# Substitutions in a minibinder against a putative DNA glycosylase

The target is the putative 3-methyladenine DNA glycosylase of Chlorobium luteolum.

Target sequence: MTRLGKQFFTAPTLALTERLLGKIFVRITPSGTVLKGRIVETEAYLGHNDEACHAWRKKTERNRVMFEAPGTLYVYFSYGCHHLLNIVTEPEGTAGAVLIRAMEPVEGIPCMQERRQTTVETALMSGPAKLTSALGVERSSSGRDLFGNEFFLLDAPSPQPSMICTSTRVGISRSRELPWRKYLADSPHVSKGRPS

Starting binder sequence: GLIQLPYVDLSKFTLIKKKKGPTGSTLYLYEPNDPSKNYYVLKSYNPKEDKFYYNIADKNDPELLDLLLEIFDDF

Folding the sequences together gives this model.
């Protein structure tokens, strides 16, 4: 399988929200363990015209990673309990990102099962907090990019268009009408989140 | 949205769910004893920090509901 490079990220955020479906997210741990998840659910966030985005009003110290180059990871810790993984997708200086809401486990499943304390594979990465726990992705990963040896994307066959569903986003109070969630309809790994 | 507070006195609340969360934190869901109040308190304990977090939201808050569905499978 071929690694995805910077050229993949030259498309706009809304296009990348769909194109990321079916691609394989790879983390290689410091001990050399390889963890792979196939992306099955994504949401777009833009720094303007989107009141649900962290950067809606202005750039802050907390959200400054959203303004870095495409392919940068933006990881934040919420409510004292979980991390959320975003991939920055707009040119440097412009805020935009894709939230990864769910993955299908592909490789490193025993490690994911140990981290998640379950043997049920559909419980490993079927939600935004589940997948970061399964991968061991924490705030220390924020600001790293997808073009090195620790984190990268592998190319894979794009899903058939008939398998891709669009909805409004999950768990937001503002800009609820925007159809900026994409997911693979038949995957058992899609989160149970209820779109707006 | 959830509103984070430095502390909540839970003496007038009932614990309705408890679970070890995905990062090793322990999560506690409380509702008020007063039935006229329509909110939850989500308390979490992070053992790495030895710190409690207190978050309050309306029971119908969409961000809270998404979080509860992910954490508490039977919510």
């Amino acid at each position: 399988m071929t690694r995805l490079g910077k050229q993949f990220f030259t498309a706009p955020t809304l296009a990348l929200t769909e194109r990321l479906l079916g691609k394989i997210f790879v983390r290689i741990t410091p001990s050399g363990t390889v963890l792979k998840g196939r992306i099955v659910e994504t949401e777009a966030y833009l720094g303007h015209n989107d009141e649900a985005c962290h950067a809606w009003r202005k750039k802050t110290e907390r959200n400054r990673v959203m303004f870095e180059a495409p392919g940068t990871l933006y990881v934040y810790f919420s409510y004292g309990c979980h991390h959320l993984l975003n991939i920055v997708t707009e040119p440097e200086g412009t805020a935009g990102a894709v939230l990864i809401r769910a993955m299908e486990p592909v490789e490193g499943i025993p490690c994911m099962q140990e981290r998640r304390q379950t043997t049920v594979e559909t419980a490993l990465m079927s939600g935004p907090a589940k997948l970061t726990s399964a991968l061991g992705v924490e705030r220390s990963s924020s600001g790293r990019d997808l073009f090195g040896n620790e984190f990268f994307l592998l190319d894979a066959p794009s899903p058939q268009p008939s398998m891709i569903c669009t909805s409004t986003r999950v768990g937001i109070s503002r800009s609820r009408e925007l159809p900026w969630r994409k997911y693979l309809a038949d995957s058992p790994h899609v989160s149970k989140g209820r779109p707006s | 949205g959830l509103i984070q507070l430095p502390y909540v006195d839970l003496s007038k609340f009932t614990l309705i769910k408890k679970k070890k969360g995905p990062t090793g934190s322990t999560l506690y869901l409380y509702e008020p004893n007063d039935p006229s109040k329509n909110y939850y308190v989500l308390k979490s304990y992070n053992p790495k920090e030895d710190k409690f977090y207190y978050n309050i939201a309306d029971k119908n808050d969409p961000e809270l509901l998404d979080l509860l569905l992910e954490i508490f499978d039977d919510f």

All structures and binding effects described here are computed, and only experiments could confirm them.

1. The binder substitutions E63G, L64A and L67K move predicted binding sharply upward. K67 gives up leucine's contact with target H82, takes over E63's hydrogen bond to target Y79 and adds another to the backbone of target G171. G63 only grazes target R176, and position 64 remains without lasting contact. Lysine's reach and polar tip may help, but the binder also repositions and no substitution is isolated. This becomes the working design.

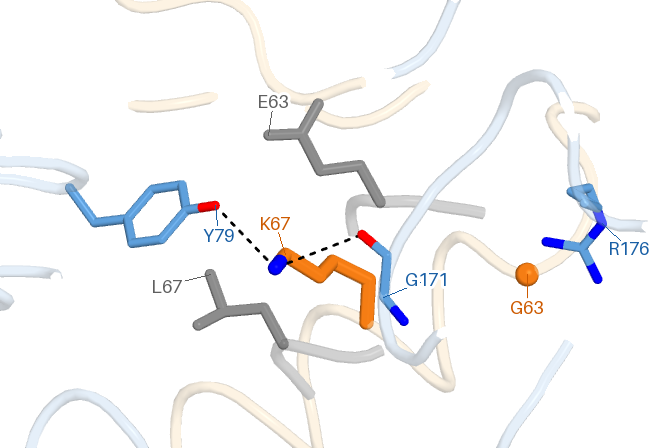
L67K and E63G by target Y79, G171 and R176, with old side chains gray, new ones orange and target residues blue. Only one of the repeated predictions is pictured each time, with dashes for its possible hydrogen bonds; some don't hold up in repeat predictions, and the text doesn't count them.

2. T23Y with I56K is flagged for a possible loss of predicted affinity. Binder T23 only brushes target R115 and Q117, whereas tyrosine lies against target H83 and E138 and hydrogen-bonds to the backbone of T132 and V137. Binder position 56 has no regular partner either way. The richer contacts do not explain the decline, and the pair is dropped.

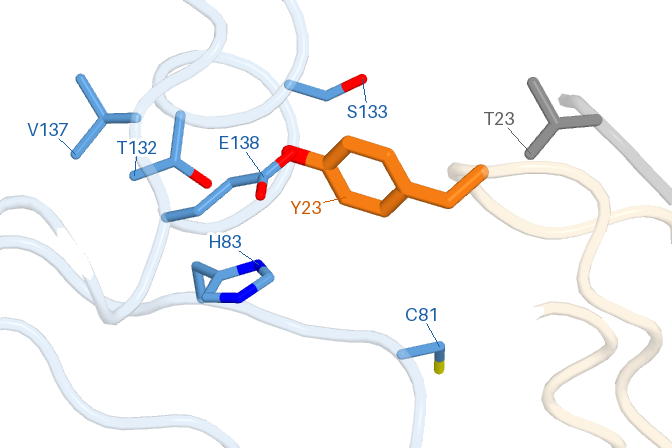
T23Y among target H83, T132, V137 and E138.

3. When L2V and E70V are modeled, the complex is destabilized. Binder V2 still meets target Y79 and V70 still meets target V170, but the salt bridge from E70 to target R101 disappears. Losing that charge pair is a plausible cause, although the shorter side chain at position 2 may contribute. Neither is kept.

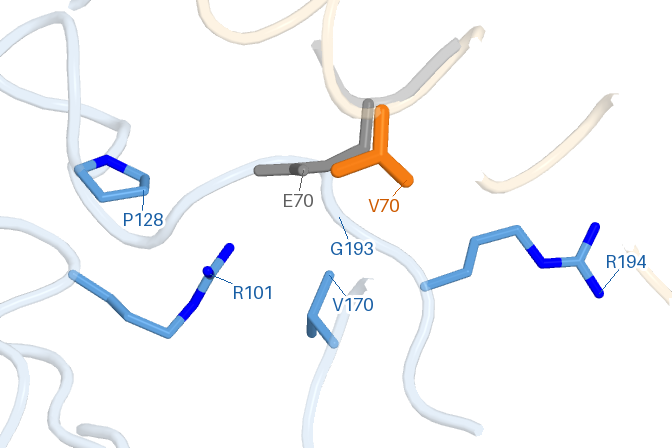
E70V beside target R101, P128 and V170.

4. For T23Y, F52Y, L69E and D73W, the direction of predicted binding is slightly upward. Y23 again reaches target H83 and E138 and bonds to the backbone of T132 and V137, while the binder shifts to bring P22 against target C81 and H82. W73 loses aspartate's backbone hydrogen bond to target K130, and binder positions 52 and 69 have no lasting contact. Since T23Y also appears in a poorer variant, it cannot take sole credit. All four enter the working design.

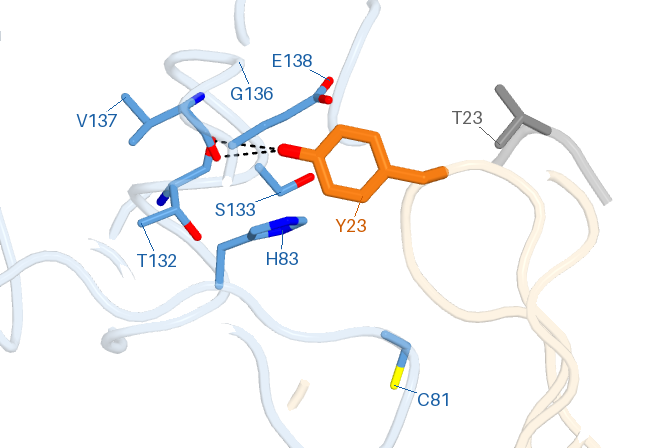
T23Y with target C81, H83, T132, V137 and E138.

5. L2F, P22Y and S25F register as roughly neutral for predicted affinity. Binder F2 meets target Y79 as leucine does, and F25 loses serine's faint contact with target C81. Position 22 moves from target C81 and H82 to R116 and Q117, and binder Y23 also turns toward Q117. One set of contacts seems to offset the other, and the working design stands.

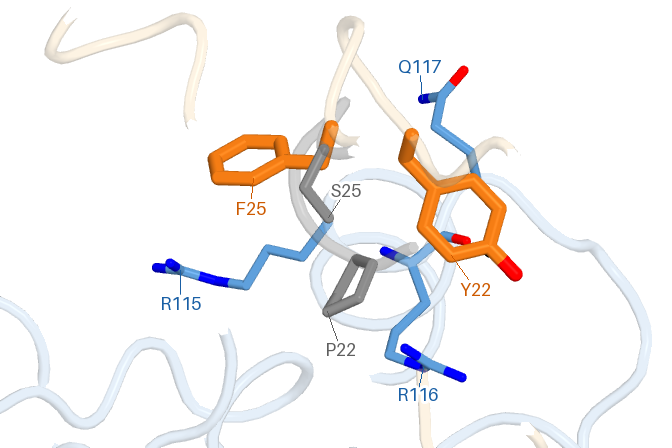
P22Y and S25F near target R115, R116 and Q117.

6. With K37E and I56K, the modeled complex is essentially unaffected. Binder position 37 sits in a loop and 56 in the fourth strand, and neither holds a target contact before or after, which may be why the charge changes are tolerated. The variant is not adopted.

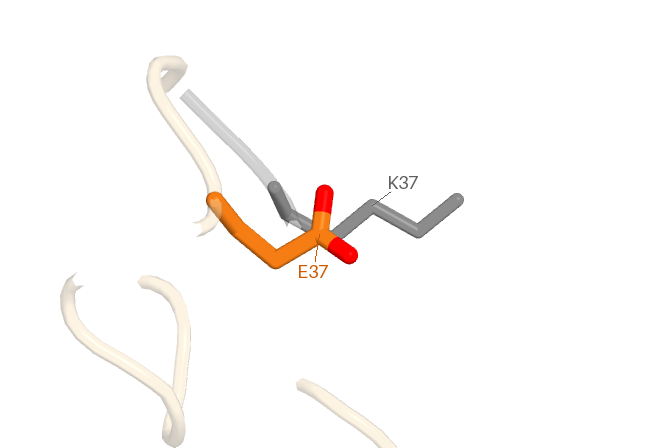
K37E, with no target residue near enough to draw.

7. Y23N with F75D sends predicted binding downward. Binder N23 hydrogen-bonds to target E138 but lacks tyrosine's packing and backbone bonds. The terminal F75 rests against target H82, R116, A129 and K130, whereas aspartate only skims the surface. Both substitutions trade an aromatic ring for a small polar group, so lost packing at either site could be responsible. Both rings stay.

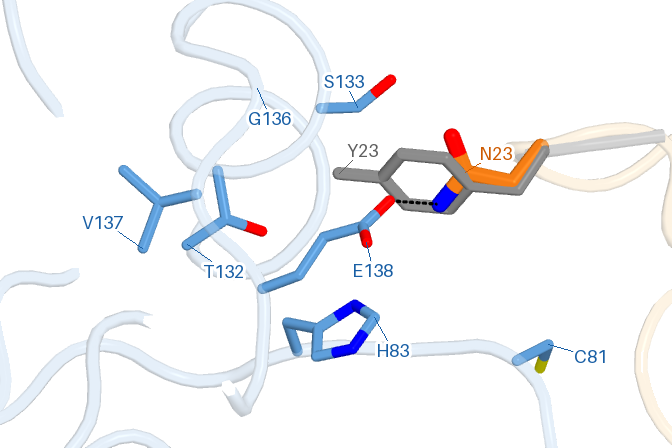
Y23N among target H83, T132, V137 and E138.

8. L27I, E49D, A64T and F75R are flagged for a large loss of predicted affinity. Binder I27 and T64 preserve the earlier contacts. The shorter D49 no longer forms a salt bridge with target R139, and R75 offers a backbone hydrogen bond to target R116 in place of phenylalanine's broad packing. These two changes are the likelier causes, and the set is discarded.

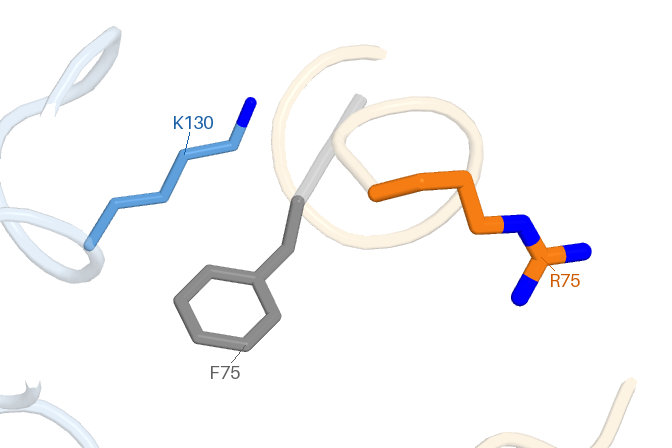
F75R beside target K130.

9. When K17L, G63E, A64S and K67I are modeled, the complex is strongly destabilized, and the binder cannot be placed reliably. In the working design, K17 has no regular partner, G63 and A64 lie lightly against the target loop around I172 and S173, and K67 meets target Y79 and G171. Crowding that loop or removing lysine's amine might be costly, but there are no dependable new contacts to judge by. Nothing carries forward.

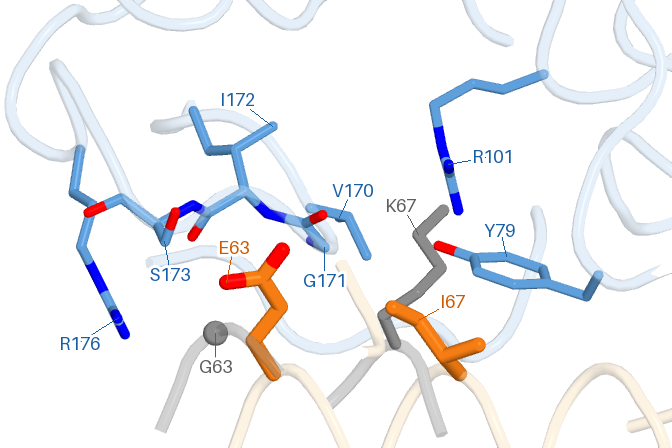
G63E and K67I near target Y79, G171, I172 and R176.

10. N46D, D66E, K67E and E70D take predicted binding steeply downward. Binder D46 touches target F77 but loses asparagine's hydrogen bond to the backbone of target G80. In the binder helix, E66 leaves target R194 to pair with R176, E67 still meets target Y79 and G171, and D70 keeps the bridge to target R101 but loses P128. Farther away, binder P22 and Y23 lose their packing against target C81, H82 and H83, which may outweigh the new charge pair. The working design is unchanged.

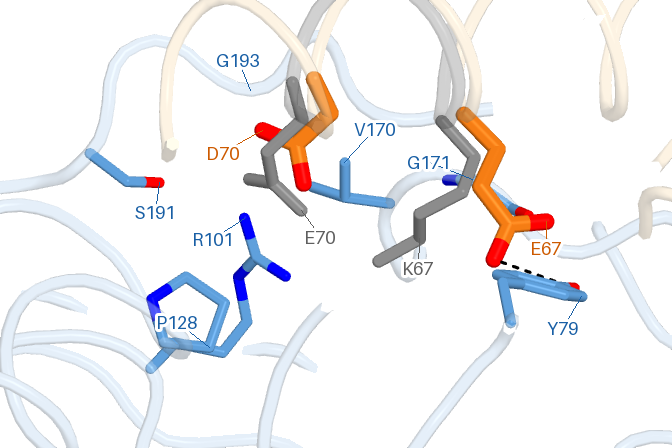
K67E and E70D with target Y79, R101, P128 and G171.

11. K18E with I56K is flagged for a possible slight gain in predicted affinity. Both are binder strand positions without lasting target contact, before or after. A backbone hydrogen bond appears between binder I71 and target H82, but any link to the substitutions is indirect, and the contacts offer little explanation. Both join the working design.

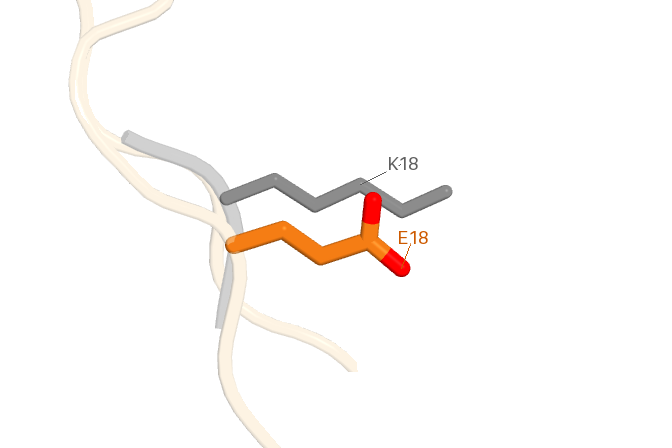
K18E, with no target residue within drawing range.

12. Modeling E49Q, Y53L and F75V leaves the complex far less stable, with no trustworthy binding arrangement. The substitutions remove the charge that pairs with target R139, the strand tyrosine that covers target F77, Y79 and G80, and the terminal ring by target H82 and K130. Leucine and valine are hydrophobic but may be too small to replace those rings. None is retained.

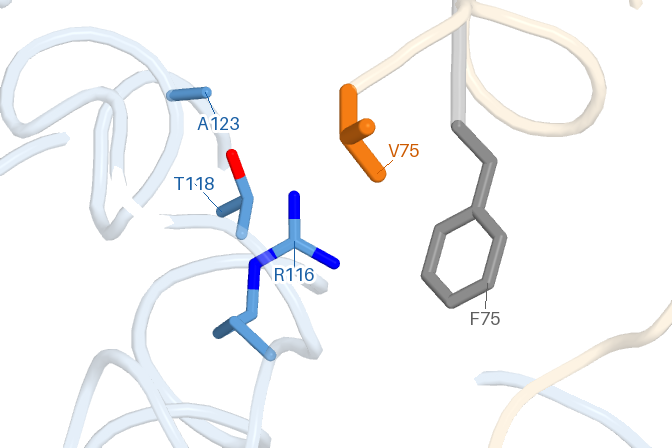
F75V near target R116, T118 and A123.

13. For G1Y with I71K, the predicted direction is sharply downward, and the binder's placement becomes uncertain. Before substitution, binder G1 makes a backbone hydrogen bond to target S173, and I71 in the helix nestles against target Y79 and H82. A charge in that packed position could be unfavorable, as could bulk at the amino terminus. The pair is set aside.

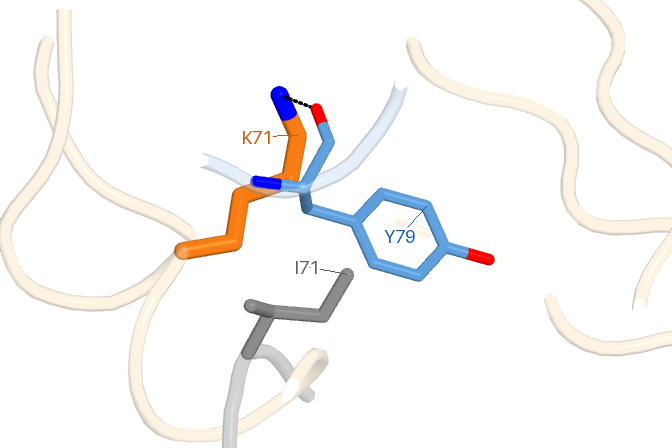
I71K beside target Y79.

14. S44L, N55Y, D66E and E70D signal a large predicted affinity loss. Binder L44 touches target G80 and C81 but lacks the hydroxyl for serine's bond to the Y79 backbone. Binder Y55 adds bonds to the backbone of target Y79 and G80, while E66 and D70 pair with target R176 and R101. Yet binder P22 and Y23 again lose their packing, suggesting that local gains come at the expense of overall fit. The variant is dropped.

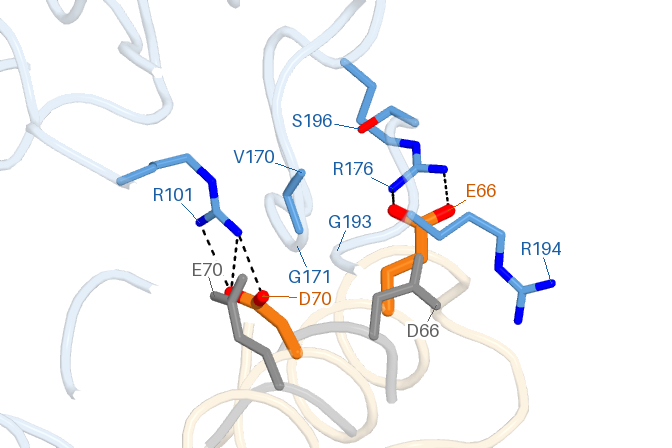
E70D and D66E among target R101, V170, R176 and R194.

15. When P6Y, S44L and E70D are modeled, the complex is greatly destabilized. Binder position 6 has no regular partner in either form. L44 again exchanges a hydrogen bond for packing, D70 moves from target P128 to V170, and binder P22 and Y23 lose their hold on target C81 to H83. The shorter acid may reach target R101 only by displacing the binder, though leucine's bulk could also displace it. The working design stands.

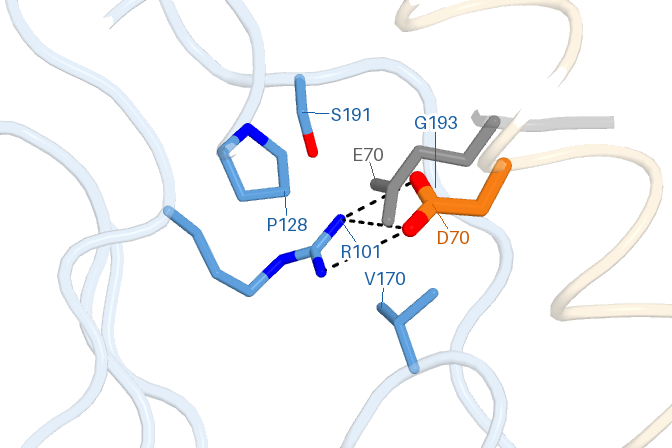
E70D with target R101, P128 and V170.

16. K12G, G63D, D66E and K67E drive predicted binding far downward, leaving no reliable geometry. In the working design, K12 has no lasting contact, while G63, D66 and K67 face the target loops bearing G171 and R194. Nearby target arginines might seem to invite more acid, but this stretch of helix may depend more on fit than on net charge. These substitutions are not kept.

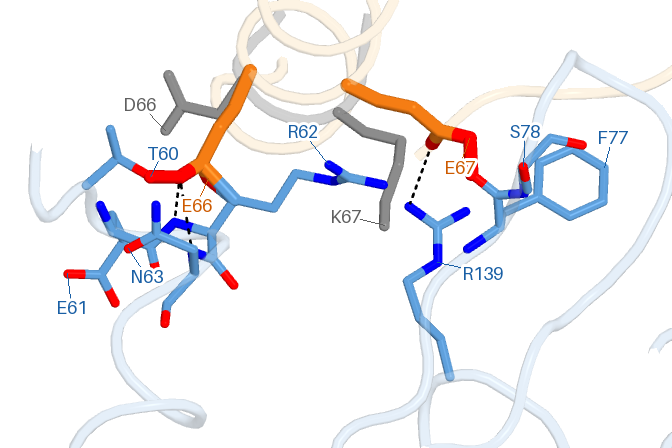
K67E and D66E with target R62, F77, S78 and R139.

17. L2F, D66Q, K67T and F75D raise a flag for lower predicted affinity. Binder F2 keeps its contact with target Y79, T67 moves from target G171 to Y79, and Q66 adds a hydrogen bond to the backbone of target R194. D75, however, makes only glancing contacts where phenylalanine packs broadly. The missing ring is a plausible contributor, as in variant 7, and the set is declined.

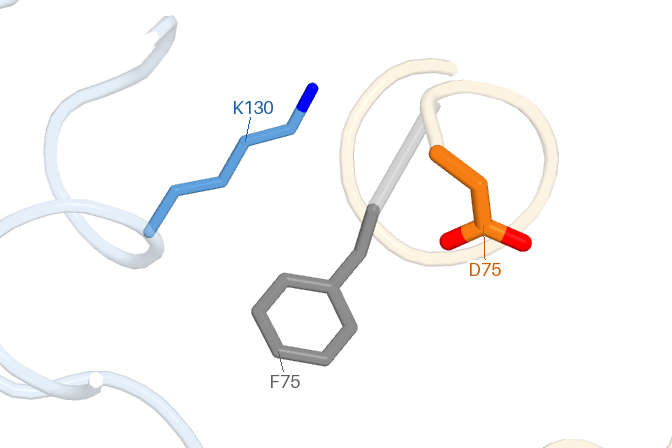
F75D beside target K130.

18. With G1E, L2I and F75L, the modeled complex is strongly destabilized. Binder E1 and I2 preserve the contacts with target S173 and Y79. L75 leaves the site formed by target H82, R116, A129 and K130 and settles against K192. This suggests that hydrophobicity alone is insufficient at position 75, although the amino-terminal changes may share the cost. The working design is retained.

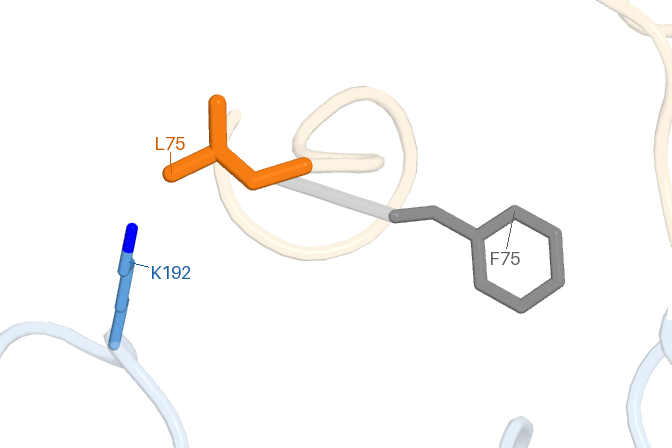
F75L beside target K192.

The best design overall is variant 11, which carries K18E, T23Y, F52Y, I56K, E63G, L64A, L67K, L69E and D73W. It is predicted to bind far better than the starting design, and its interface is modeled with confidence.

Final binder sequence: GLIQLPYVDLSKFTLIKEKKGPYGSTLYLYEPNDPSKNYYVLKSYNPKEDKYYYNKADKNDPGALDKLEEIFWDF

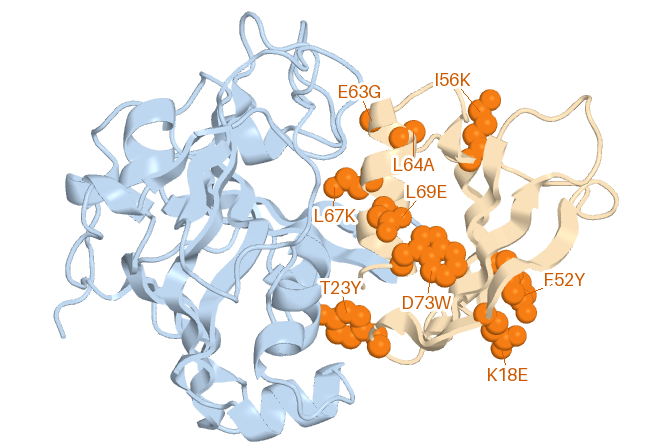
The final complex, with the target pale blue, the binder pale orange and side chains that differ from the start as orange spheres.

The predictions favor a binder that surrounds the target segment from F77 to H83. Binder L2, L42, Y53, N55 and I71 gather around target Y79, P22 and L27 cover target C81, and the small polar S44 and N46 bond to the target backbone. Aromatic rings are favored at binder position 23, where tyrosine combines packing with hydrogen bonds, and at 75, where every variant lacking phenylalanine fares worse. Glutamates at binder positions 49 and 70 supply the charge and reach for target R139 and R101, while glycine at 63 and lysine at 67 appear to suit the target loop around G171.

Because the substitutions come in groups, these preferences remain inferences. The predictions argue against replacing the binder's interface rings with nonaromatic side chains, shortening or neutralizing E49 and E70, enlarging S44, placing a charge at position 71, or adding acid at positions 63 and 67.